# Redesigning a binder for an RNase H type-1 domain, round by round

The target is an RNase H type-1 domain-containing protein.

Target sequence: MKIWIDGSGWNGRESKWIVVFEDGTIRRGSIPEERTNNQMEYEALINALKLADPGDEILTDSQLLVGHLKRGWRVKTQHLLPLFLKAKKLIEEKNIKLTWVPRRENLAGNLLESYEKV

Starting binder sequence: SIEELFTRAEELLRRLFNIPPSDDEEIDEVAAELRRTLAEIAANGNARDREEVRKYIQDIETILEYMRQ

The predicted pose of the binder on its target:
Amino acid sequence: MKIWIDGSGWNGRESKWIVVFEDGTIRRGSIPEERTNNQMEYEALINALKLADPGDEILTDSQLLVGHLKRGWRVKTQHLLPLFLKAKKLIEEKNIKLTWVPRRENLAGNLLESYEKV
Amino acid sequence: SIEELFTRAEELLRRLFNIPPSDDEEIDEVAAELRRTLAEIAANGNARDREEVRKYIQDIETILEYMRQ
Repeated sequence: MKIWIDGSGWNGRESKWIVVFEDGTIRRGSIPEERTNNQMEYEALINALKLADPGDEILTDSQLLVGHLKRGWRVKTQHLLPLFLKAKKLIEEKNIKLTWVPRRENLAGNLLESYEKV
Repeated sequence: SIEELFTRAEELLRRLFNIPPSDDEEIDEVAAELRRTLAEIAANGNARDREEVRKYIQDIETILEYMRQ
């Protein structure tokens, strides 16, 4: 099944993530603490990985996630290393496909923005 | 139109993400064109468009940082 993810860092009140399943199921959460956009992209990924079935495909507009997990980019930011290792393990255990998509093609991003409005 | 400019920007970003790291001239050319496209969006768009432009700028910086290490 296809799963779209997106994360949004601190907006003055909360840091948020969302997971959108192809069947229309939505999972989302927030943290009332300061987090970066990249931390929240990883949180979205990890939450999707925990819920994914083996062989599922996760779609993200984050070059950093794909770079770290698929292209061998070094994790230069120490705060991201634990998240990277956790995501890498889950991807390998479940044989998950991680695919990059443009921002405007990411269903999760469009929906996360709609929750910020009324 | 702003929508056409965003479509162009995403095409350039996908291209930039896939240029081999050894091809410095193409990297510089595509990044420059992408930045010009984003500047046009920022100049002609609304506040929401400018917020989105900042996200694309960060995307460029991330790609360039990791391709040139």

Every structure and every outcome below is computed by a structure prediction model, and none has been confirmed by experiment.

## 1. F17P/E65D

Problem: F17, near the end of the binder's helix 1, packs against the target's Q63, V66, R71, W73 and W100, and its backbone hydrogen-bonds to R71. E65, late in helix 3, forms a salt bridge with the target's K76. Both are replaced in the starting design. What consequence does F17P/E65D have for the predicted binding of the binder to the target?

Solution: Predicted binding becomes stronger, and both mutations are carried forward. P17 keeps only its packing on R71, while D65 keeps the salt bridge with K76. Elsewhere, the binder's E10 gains a salt bridge with R104, and the R14 side chain gains a hydrogen bond to the backbone of W100. These new polar contacts may outweigh the lost packing, but the round cannot say which mutation deserves the credit.

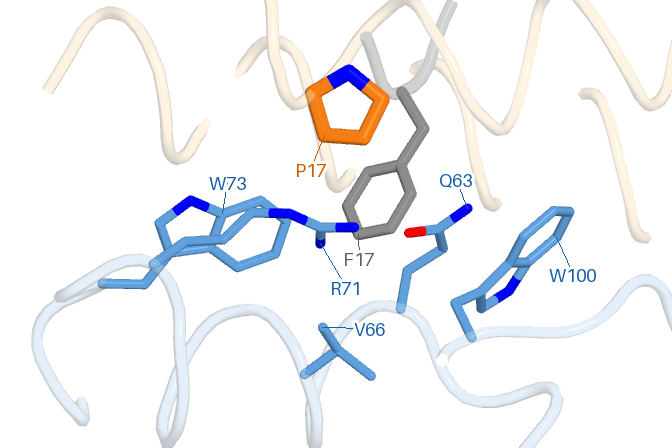
F17P, with the old side chain in gray, the new one in orange and the target's Q63, V66, R71, W73 and W100 in blue. Dashes in these pictures mark polar contacts in a single prediction; only those that persist from model to model count as bonds in the text.

## 2. D59H/Y66W

Problem: In the best design so far, D59 on helix 3 packs on the target's Q63 and forms a salt bridge with R103. Y66, at the end of the same helix, packs on L64, W73 and K76. I'd be much obliged if you could tell me whether D59H/Y66W improves the predicted affinity of this binder for the target.

Solution: No, predicted affinity drops sharply, and the best design so far stays as it was. The model no longer settles on a binding pose, so there are no new contacts to read. Histidine lacks the firm negative charge that aspartate offers R103, and tryptophan is bulkier than tyrosine. Either change could be to blame.

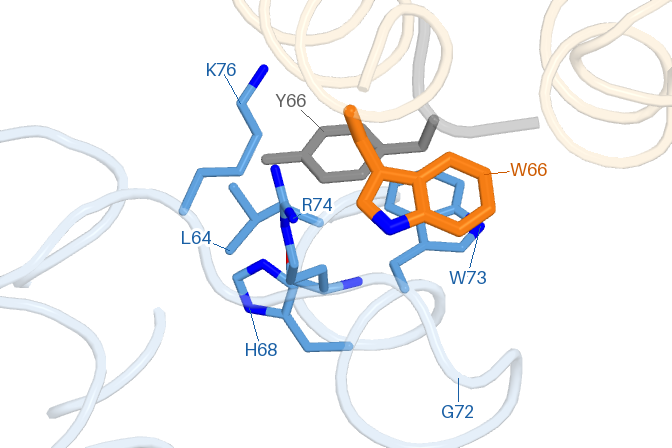
Y66W beside the target's L64, H68, G72, W73, R74 and K76.

## 3. E10Q/E52K

Problem: E10, in the middle of helix 1, packs on the target's P102 and forms a salt bridge with R104, though it also sits near the like-charged E105. E52, on helix 3, only grazes R103. Determine whether predicted binding rises after E10Q/E52K is made in the best design so far.

Solution: No, it falls a long way, and neither mutation is kept. Again the prediction gives no dependable pose. A plausible reading is electrostatic: glutamine gives up the negative charge that faced R104, and lysine brings a positive charge towards a target surface already rich in arginine. The two effects cannot be separated here.

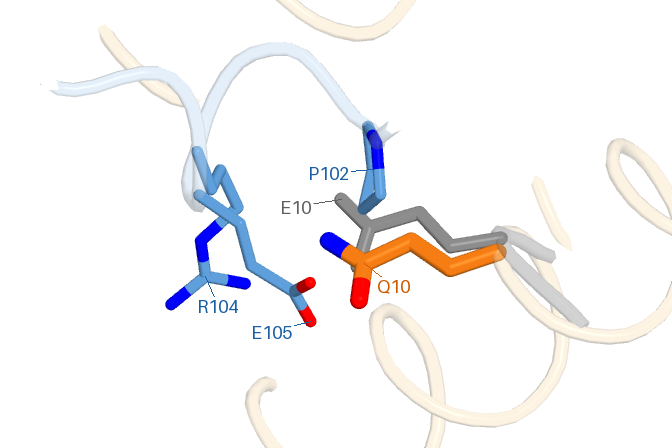
E10Q beside the target's P102, R104 and E105.

## 4. P17E/N18I

Problem: P17 packs on the target's R71, and its neighbour N18 touches the same arginine only lightly. What consequence does P17E/N18I have for the predicted binding of the binder to the target?

Solution: Predicted binding becomes much weaker, and the best design so far is unchanged. The model finds no reliable placement for the binder. Charge alone does not account for this, since a glutamate near R71 ought to be welcome. The contacts leave the cause open, and either mutation may be responsible.

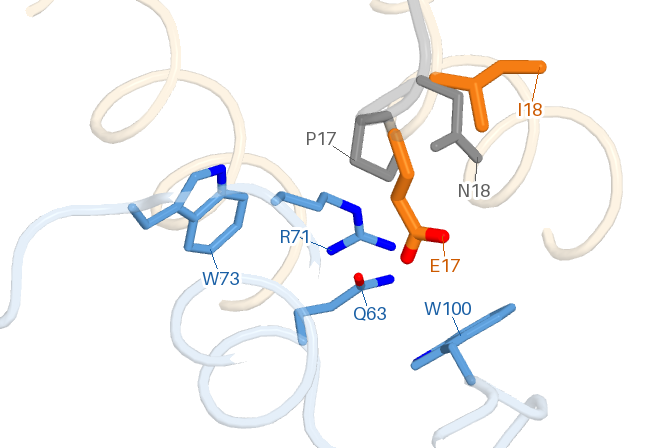
P17E/N18I laid onto the earlier design's pose, with the target's Q63, R71, W73 and W100.

## 5. P17R/Y56D

Problem: P17 is replaced again, this time by a long, positively charged side chain. It still packs on the target's R71. Y56, on helix 3, packs on R103. I'd be much obliged if you could tell me whether P17R/Y56D improves the predicted affinity of this binder for the target.

Solution: No, predicted affinity drops, and the best design so far stands. Yet both new residues find partners: R17 hydrogen-bonds to Q63 and packs on V66, R71, W73 and W100, while D56 forms a salt bridge with R103. The binder's Y66 also gains a hydrogen bond to H68. Against that, L13 loses its packing on W100 and R14 its hydrogen bond to the W100 backbone. Those losses, along with a positive charge placed near R71, may explain the result.

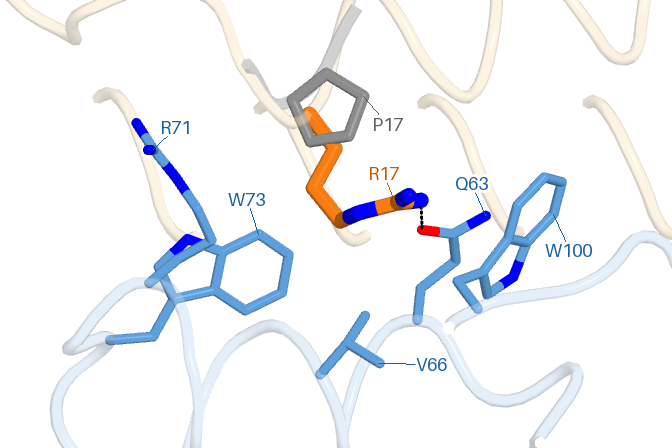
P17R beside the target's Q63, V66, R71, W73 and W100.

## 6. T7Q/R14V

Problem: T7, on helix 1, just brushes the target's R104. R14, further along that helix, packs on W100, and its side chain hydrogen-bonds to the W100 backbone. Determine whether predicted binding rises after T7Q/R14V.

Solution: No, it falls, and both mutations are dropped. V14 still packs on W100, but its side chain cannot form a hydrogen bond, so that link disappears. Q7 makes no lasting contact with the target. The missing hydrogen bond is a likely contributor, although T7Q was never tested separately.

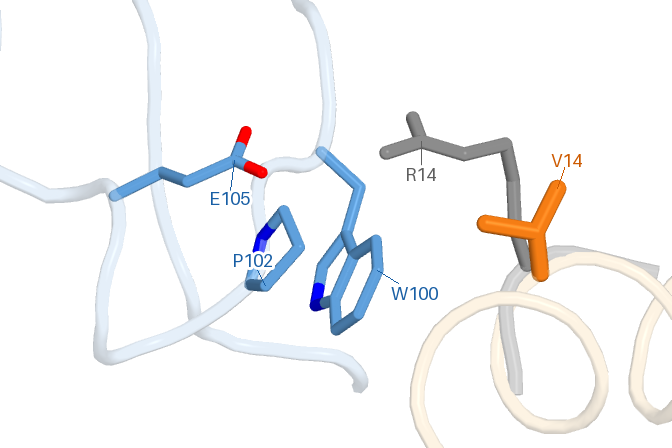
R14V beside the target's W100, P102 and E105.

## 7. E10Q/Y56E

Problem: E10Q returns with a different partner. E10 still packs on the target's P102, pairs with R104 and lies near E105, while Y56 packs on R103. What consequence does E10Q/Y56E have for the predicted binding of the binder to the target?

Solution: Predicted binding becomes weaker, and the best design so far remains in place. Q10 keeps its packing on P102 but, being neutral, loses the salt bridge. E56 makes only slight contact with R103. The binder's E52 picks up a salt bridge with R104, while R14 loses its hydrogen bond to the W100 backbone. The replacement salt bridge apparently does not make up for what is lost.

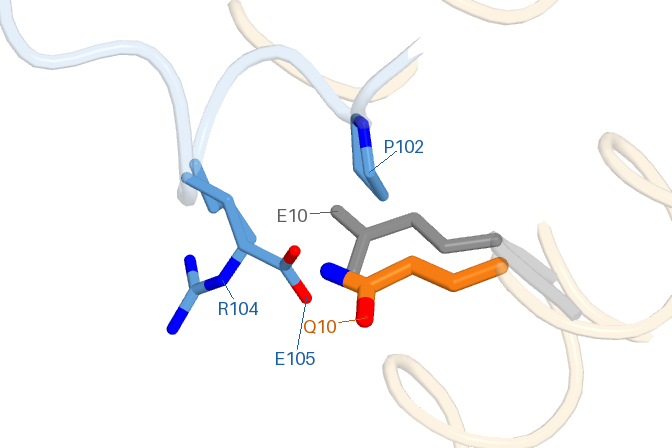
E10Q beside the target's P102, R104 and E105.

## 8. P17M

Problem: Here position 17 changes alone. P17 packs on the target's R71, and methionine is a longer, flexible, nonpolar side chain. I'd be much obliged if you could tell me whether P17M improves the predicted affinity of this binder for the target.

Solution: No, predicted affinity drops sharply, and P17 stays. The predicted pose is no longer trustworthy. With no second mutation to share the blame, the loss belongs to this substitution. Proline's rigidity, which phenylalanine, glutamate, arginine and methionine all lack, may be what suits this spot near the helix end.

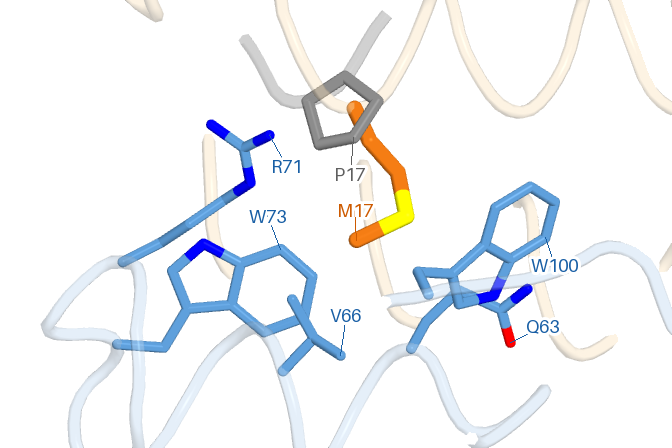
P17M beside the target's Q63, V66, R71, W73 and W100.

## 9. Y66G

Problem: Y66 packs on the target's L64, W73 and K76 from the end of helix 3. Glycine removes the whole side chain. Determine whether predicted binding rises after Y66G.

Solution: Yes, it rises by a large margin, and Y66G joins F17P/E65D in the best design so far. G66 itself only skims W73. Other binder residues gain contacts: the L13 backbone hydrogen-bonds to Q63, the D65 backbone hydrogen-bonds to K76, and T62 packs on L64. A bulky ring may have been keeping this end of the helix from settling against the target.

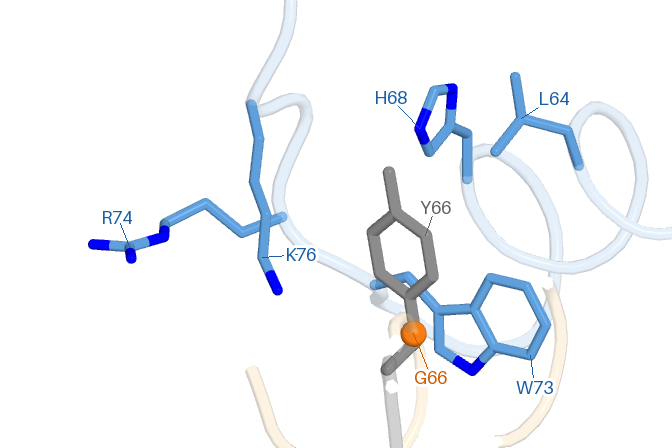
Y66G beside the target's L64, H68, W73, R74 and K76.

## 10. F6E/E52W

Problem: F6, on helix 1, packs on the target's R104. E52, on helix 3, now forms a salt bridge with R103. What consequence does F6E/E52W have for the predicted binding of the binder to the target?

Solution: Predicted binding becomes weaker, and neither mutation is kept. E6 forms a salt bridge with R104, but the binder's E3 loses its own bridge to that same arginine. W52 has only a glancing contact with R104, and the Y56 side chain gains a hydrogen bond to the R103 backbone. One likely reading is that E6 merely replaces E3's charge pairing, while the F6 packing and the E52 salt bridge are given up.

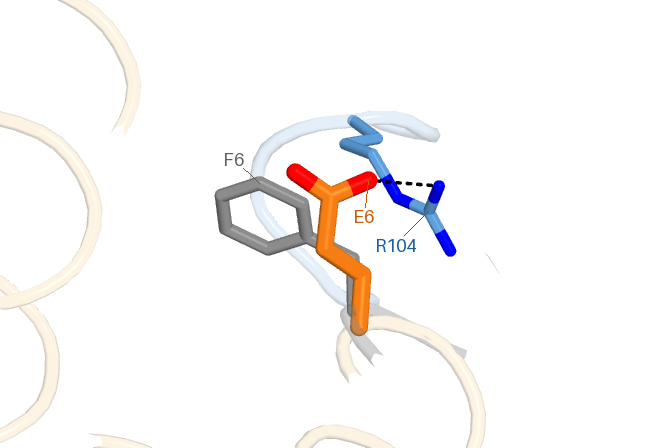
F6E beside the target's R104.

## 11. E10Y/D59R

Problem: E10 packs on the target's P102 and pairs with R104, close to E105. D59 packs on Q63 and forms a salt bridge with R103. I'd be much obliged if you could tell me whether E10Y/D59R improves the predicted affinity of this binder for the target.

Solution: No, predicted affinity drops steeply, and the best design so far holds. The model cannot place the binder with confidence. Both mutations remove a negative charge that faced an arginine, and R59 would set like against like at R103. That probably matters, though the share of each mutation is unknown.

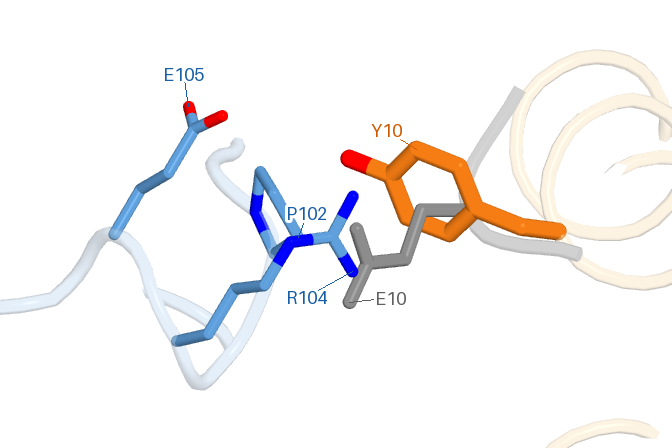
E10Y beside the target's P102, R104 and E105.

## 12. E52I

Problem: E52 forms a salt bridge with the target's R103. Isoleucine is nonpolar and cannot replace it. Determine whether predicted binding rises after E52I.

Solution: Yes, it rises, and E52I is carried forward. I52 packs on R104 instead. The K55 side chain gains a hydrogen bond to the D61 backbone, while the L13 backbone loses its bond to Q63. Two like-charge pairs also draw close: R48 with R103, and E51 with E113. Isoleucine's compact, greasy side chain may pack well along the carbon chain of R104, though the contacts do not fully explain the gain.

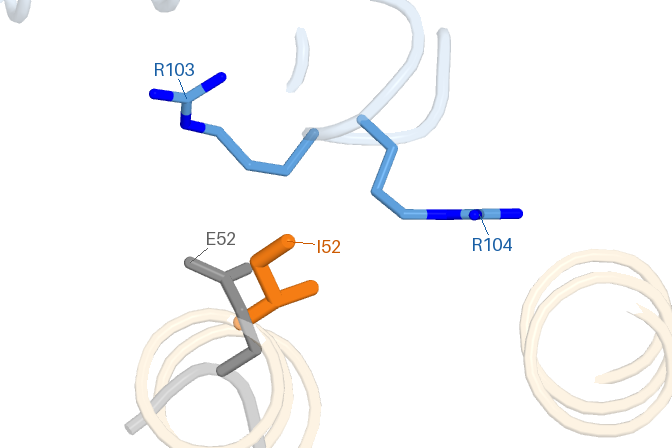
E52I beside the target's R103 and R104.

## 13. R48N

Problem: R48, on helix 3, forms a salt bridge with the target's E113 but also lies near the like-charged R103. What consequence does R48N have for the predicted binding of the binder to the target?

Solution: None; predicted binding is essentially unchanged, and R48 is retained. N48 makes no stable contact with the target. Losing a favorable charge pair and an unfavorable one together may roughly cancel out.

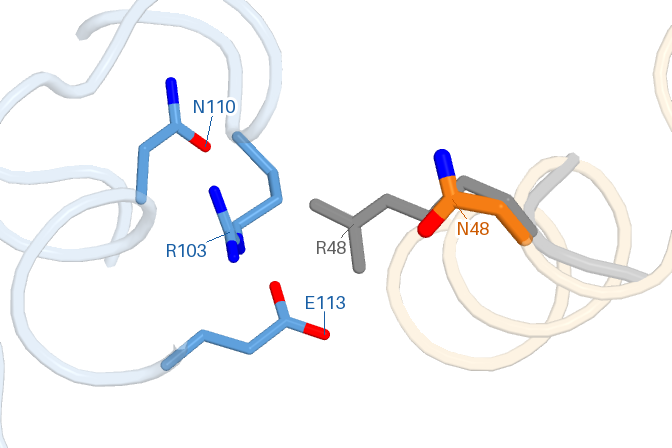
R48N beside the target's R103, N110 and E113.

## 14. D65E

Problem: D65 forms a salt bridge with the target's K76. This mutation restores the glutamate of the starting design, leaving everything else in place. I'd be much obliged if you could tell me whether D65E improves the predicted affinity of this binder for the target.

Solution: No, predicted affinity is steady, and D65 stays. E65 makes the same salt bridge, so either acid seems to serve. This also hints that F17P mattered more than E65D in round 1, although the surrounding design has since changed.

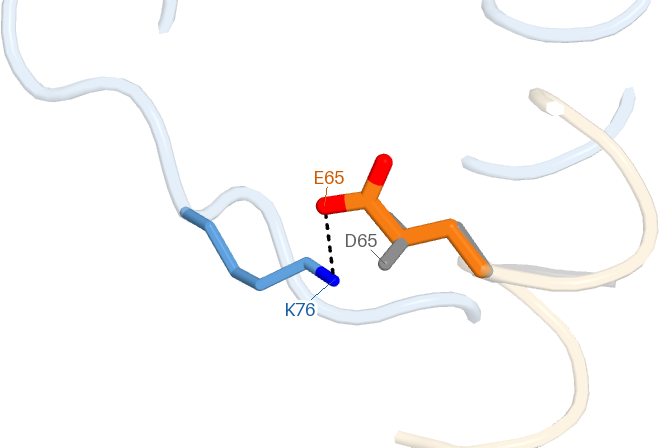
D65E beside the target's K76.

## 15. L13Y/E51A

Problem: L13, on helix 1, packs on the target's W100. E51, on helix 3, sits near the like-charged E113. Determine whether predicted binding rises after L13Y/E51A.

Solution: No, it falls heavily, and both mutations are rejected. Y13 still packs on W100, A51 has no settled contact, and K55 now packs on D61. Removing E51's charge should, if anything, ease repulsion, so suspicion leans towards the larger, more polar tyrosine. The pairing leaves that unproven.

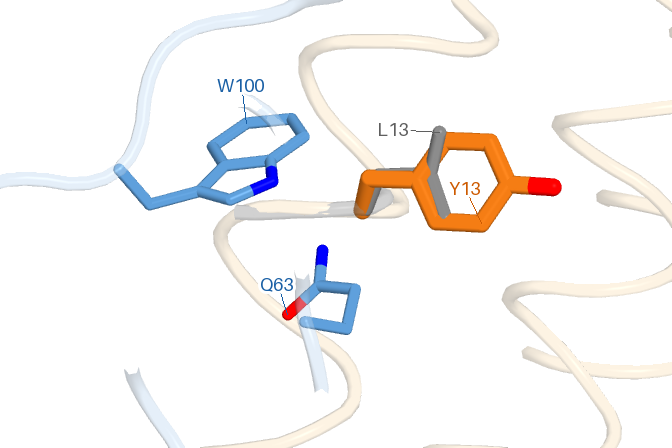
L13Y beside the target's Q63 and W100.

## 16. Y56H/D65A

Problem: Y56 packs on the target's R103, and its side chain hydrogen-bonds to the backbones of R103 and R104. D65 keeps its salt bridge with K76. What consequence does Y56H/D65A have for the predicted binding of the binder to the target?

Solution: None; predicted binding stays about the same, and the best design so far is not replaced. H56 packs on W100, P102 and R103 but loses the backbone hydrogen bonds, and A65 has no steady contact. I52 now also packs on R103, while K55 shifts its packing from R103 to D61. Gains and losses may offset each other.

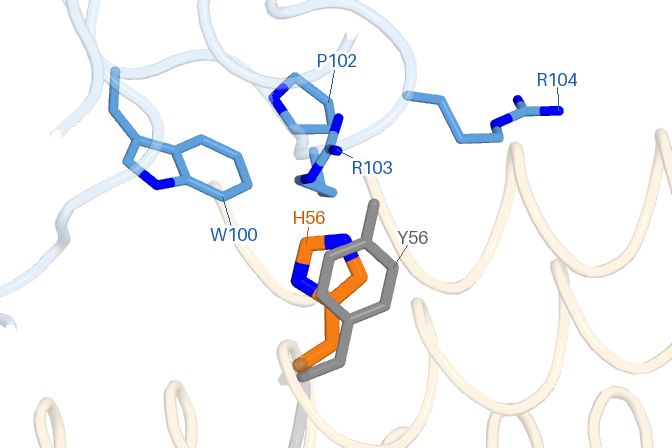
Y56H beside the target's W100, P102, R103 and R104.

## The final design

The overall best is the design from round 12, which carries F17P/E65D/Y66G/E52I. It is predicted to bind far better than the starting design.

Final binder sequence: SIEELFTRAEELLRRLPNIPPSDDEEIDEVAAELRRTLAEIAANGNARDREIVRKYIQDIETILDGMRQ

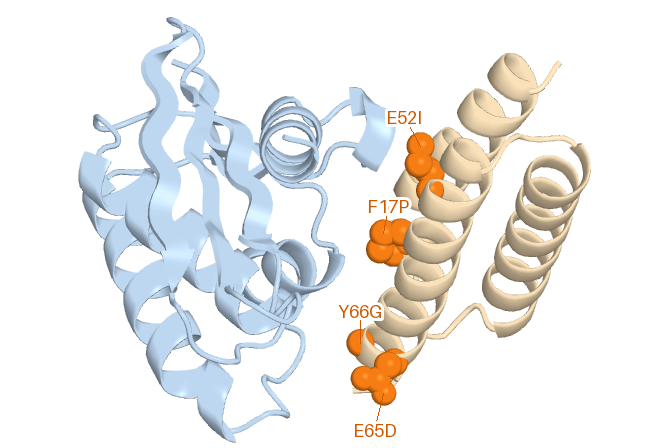
The whole final complex, with the target in pale blue, the binder in pale orange and the side chains that differ from the start as orange spheres.

## What this target wants from a binder

The predictions favor a binder that meets the target's arginines with well-placed acids and compact packing. On helix 1, position 10 appears to want glutamate, which pairs with R104; glutamine and tyrosine both fared worse, though always alongside another mutation. L13 and R14 meet W100, and the one replacement tried at each did worse, again in company. Position 17 has the clearest preference: proline, with methionine alone enough to undo the predicted pose.

On helix 3, position 52 favors a medium-sized nonpolar side chain such as isoleucine over glutamate; lysine and tryptophan appeared only in losing pairs. Position 59 probably needs its acid, since histidine and arginine both came with large predicted losses, but neither was tested alone. Position 66 wants very little: glycine clearly beats tyrosine. Positions 48 and 65 are tolerant, and position 56 accepts histidine at least when paired with D65A.

What to avoid is bulk at position 66, flexible replacements for P17, and extra positive charge facing R103 and R104. Contacts alone are a poor guide: P17R gained several and was still predicted to bind less well, while Y66G gave up its own and led to a large predicted gain.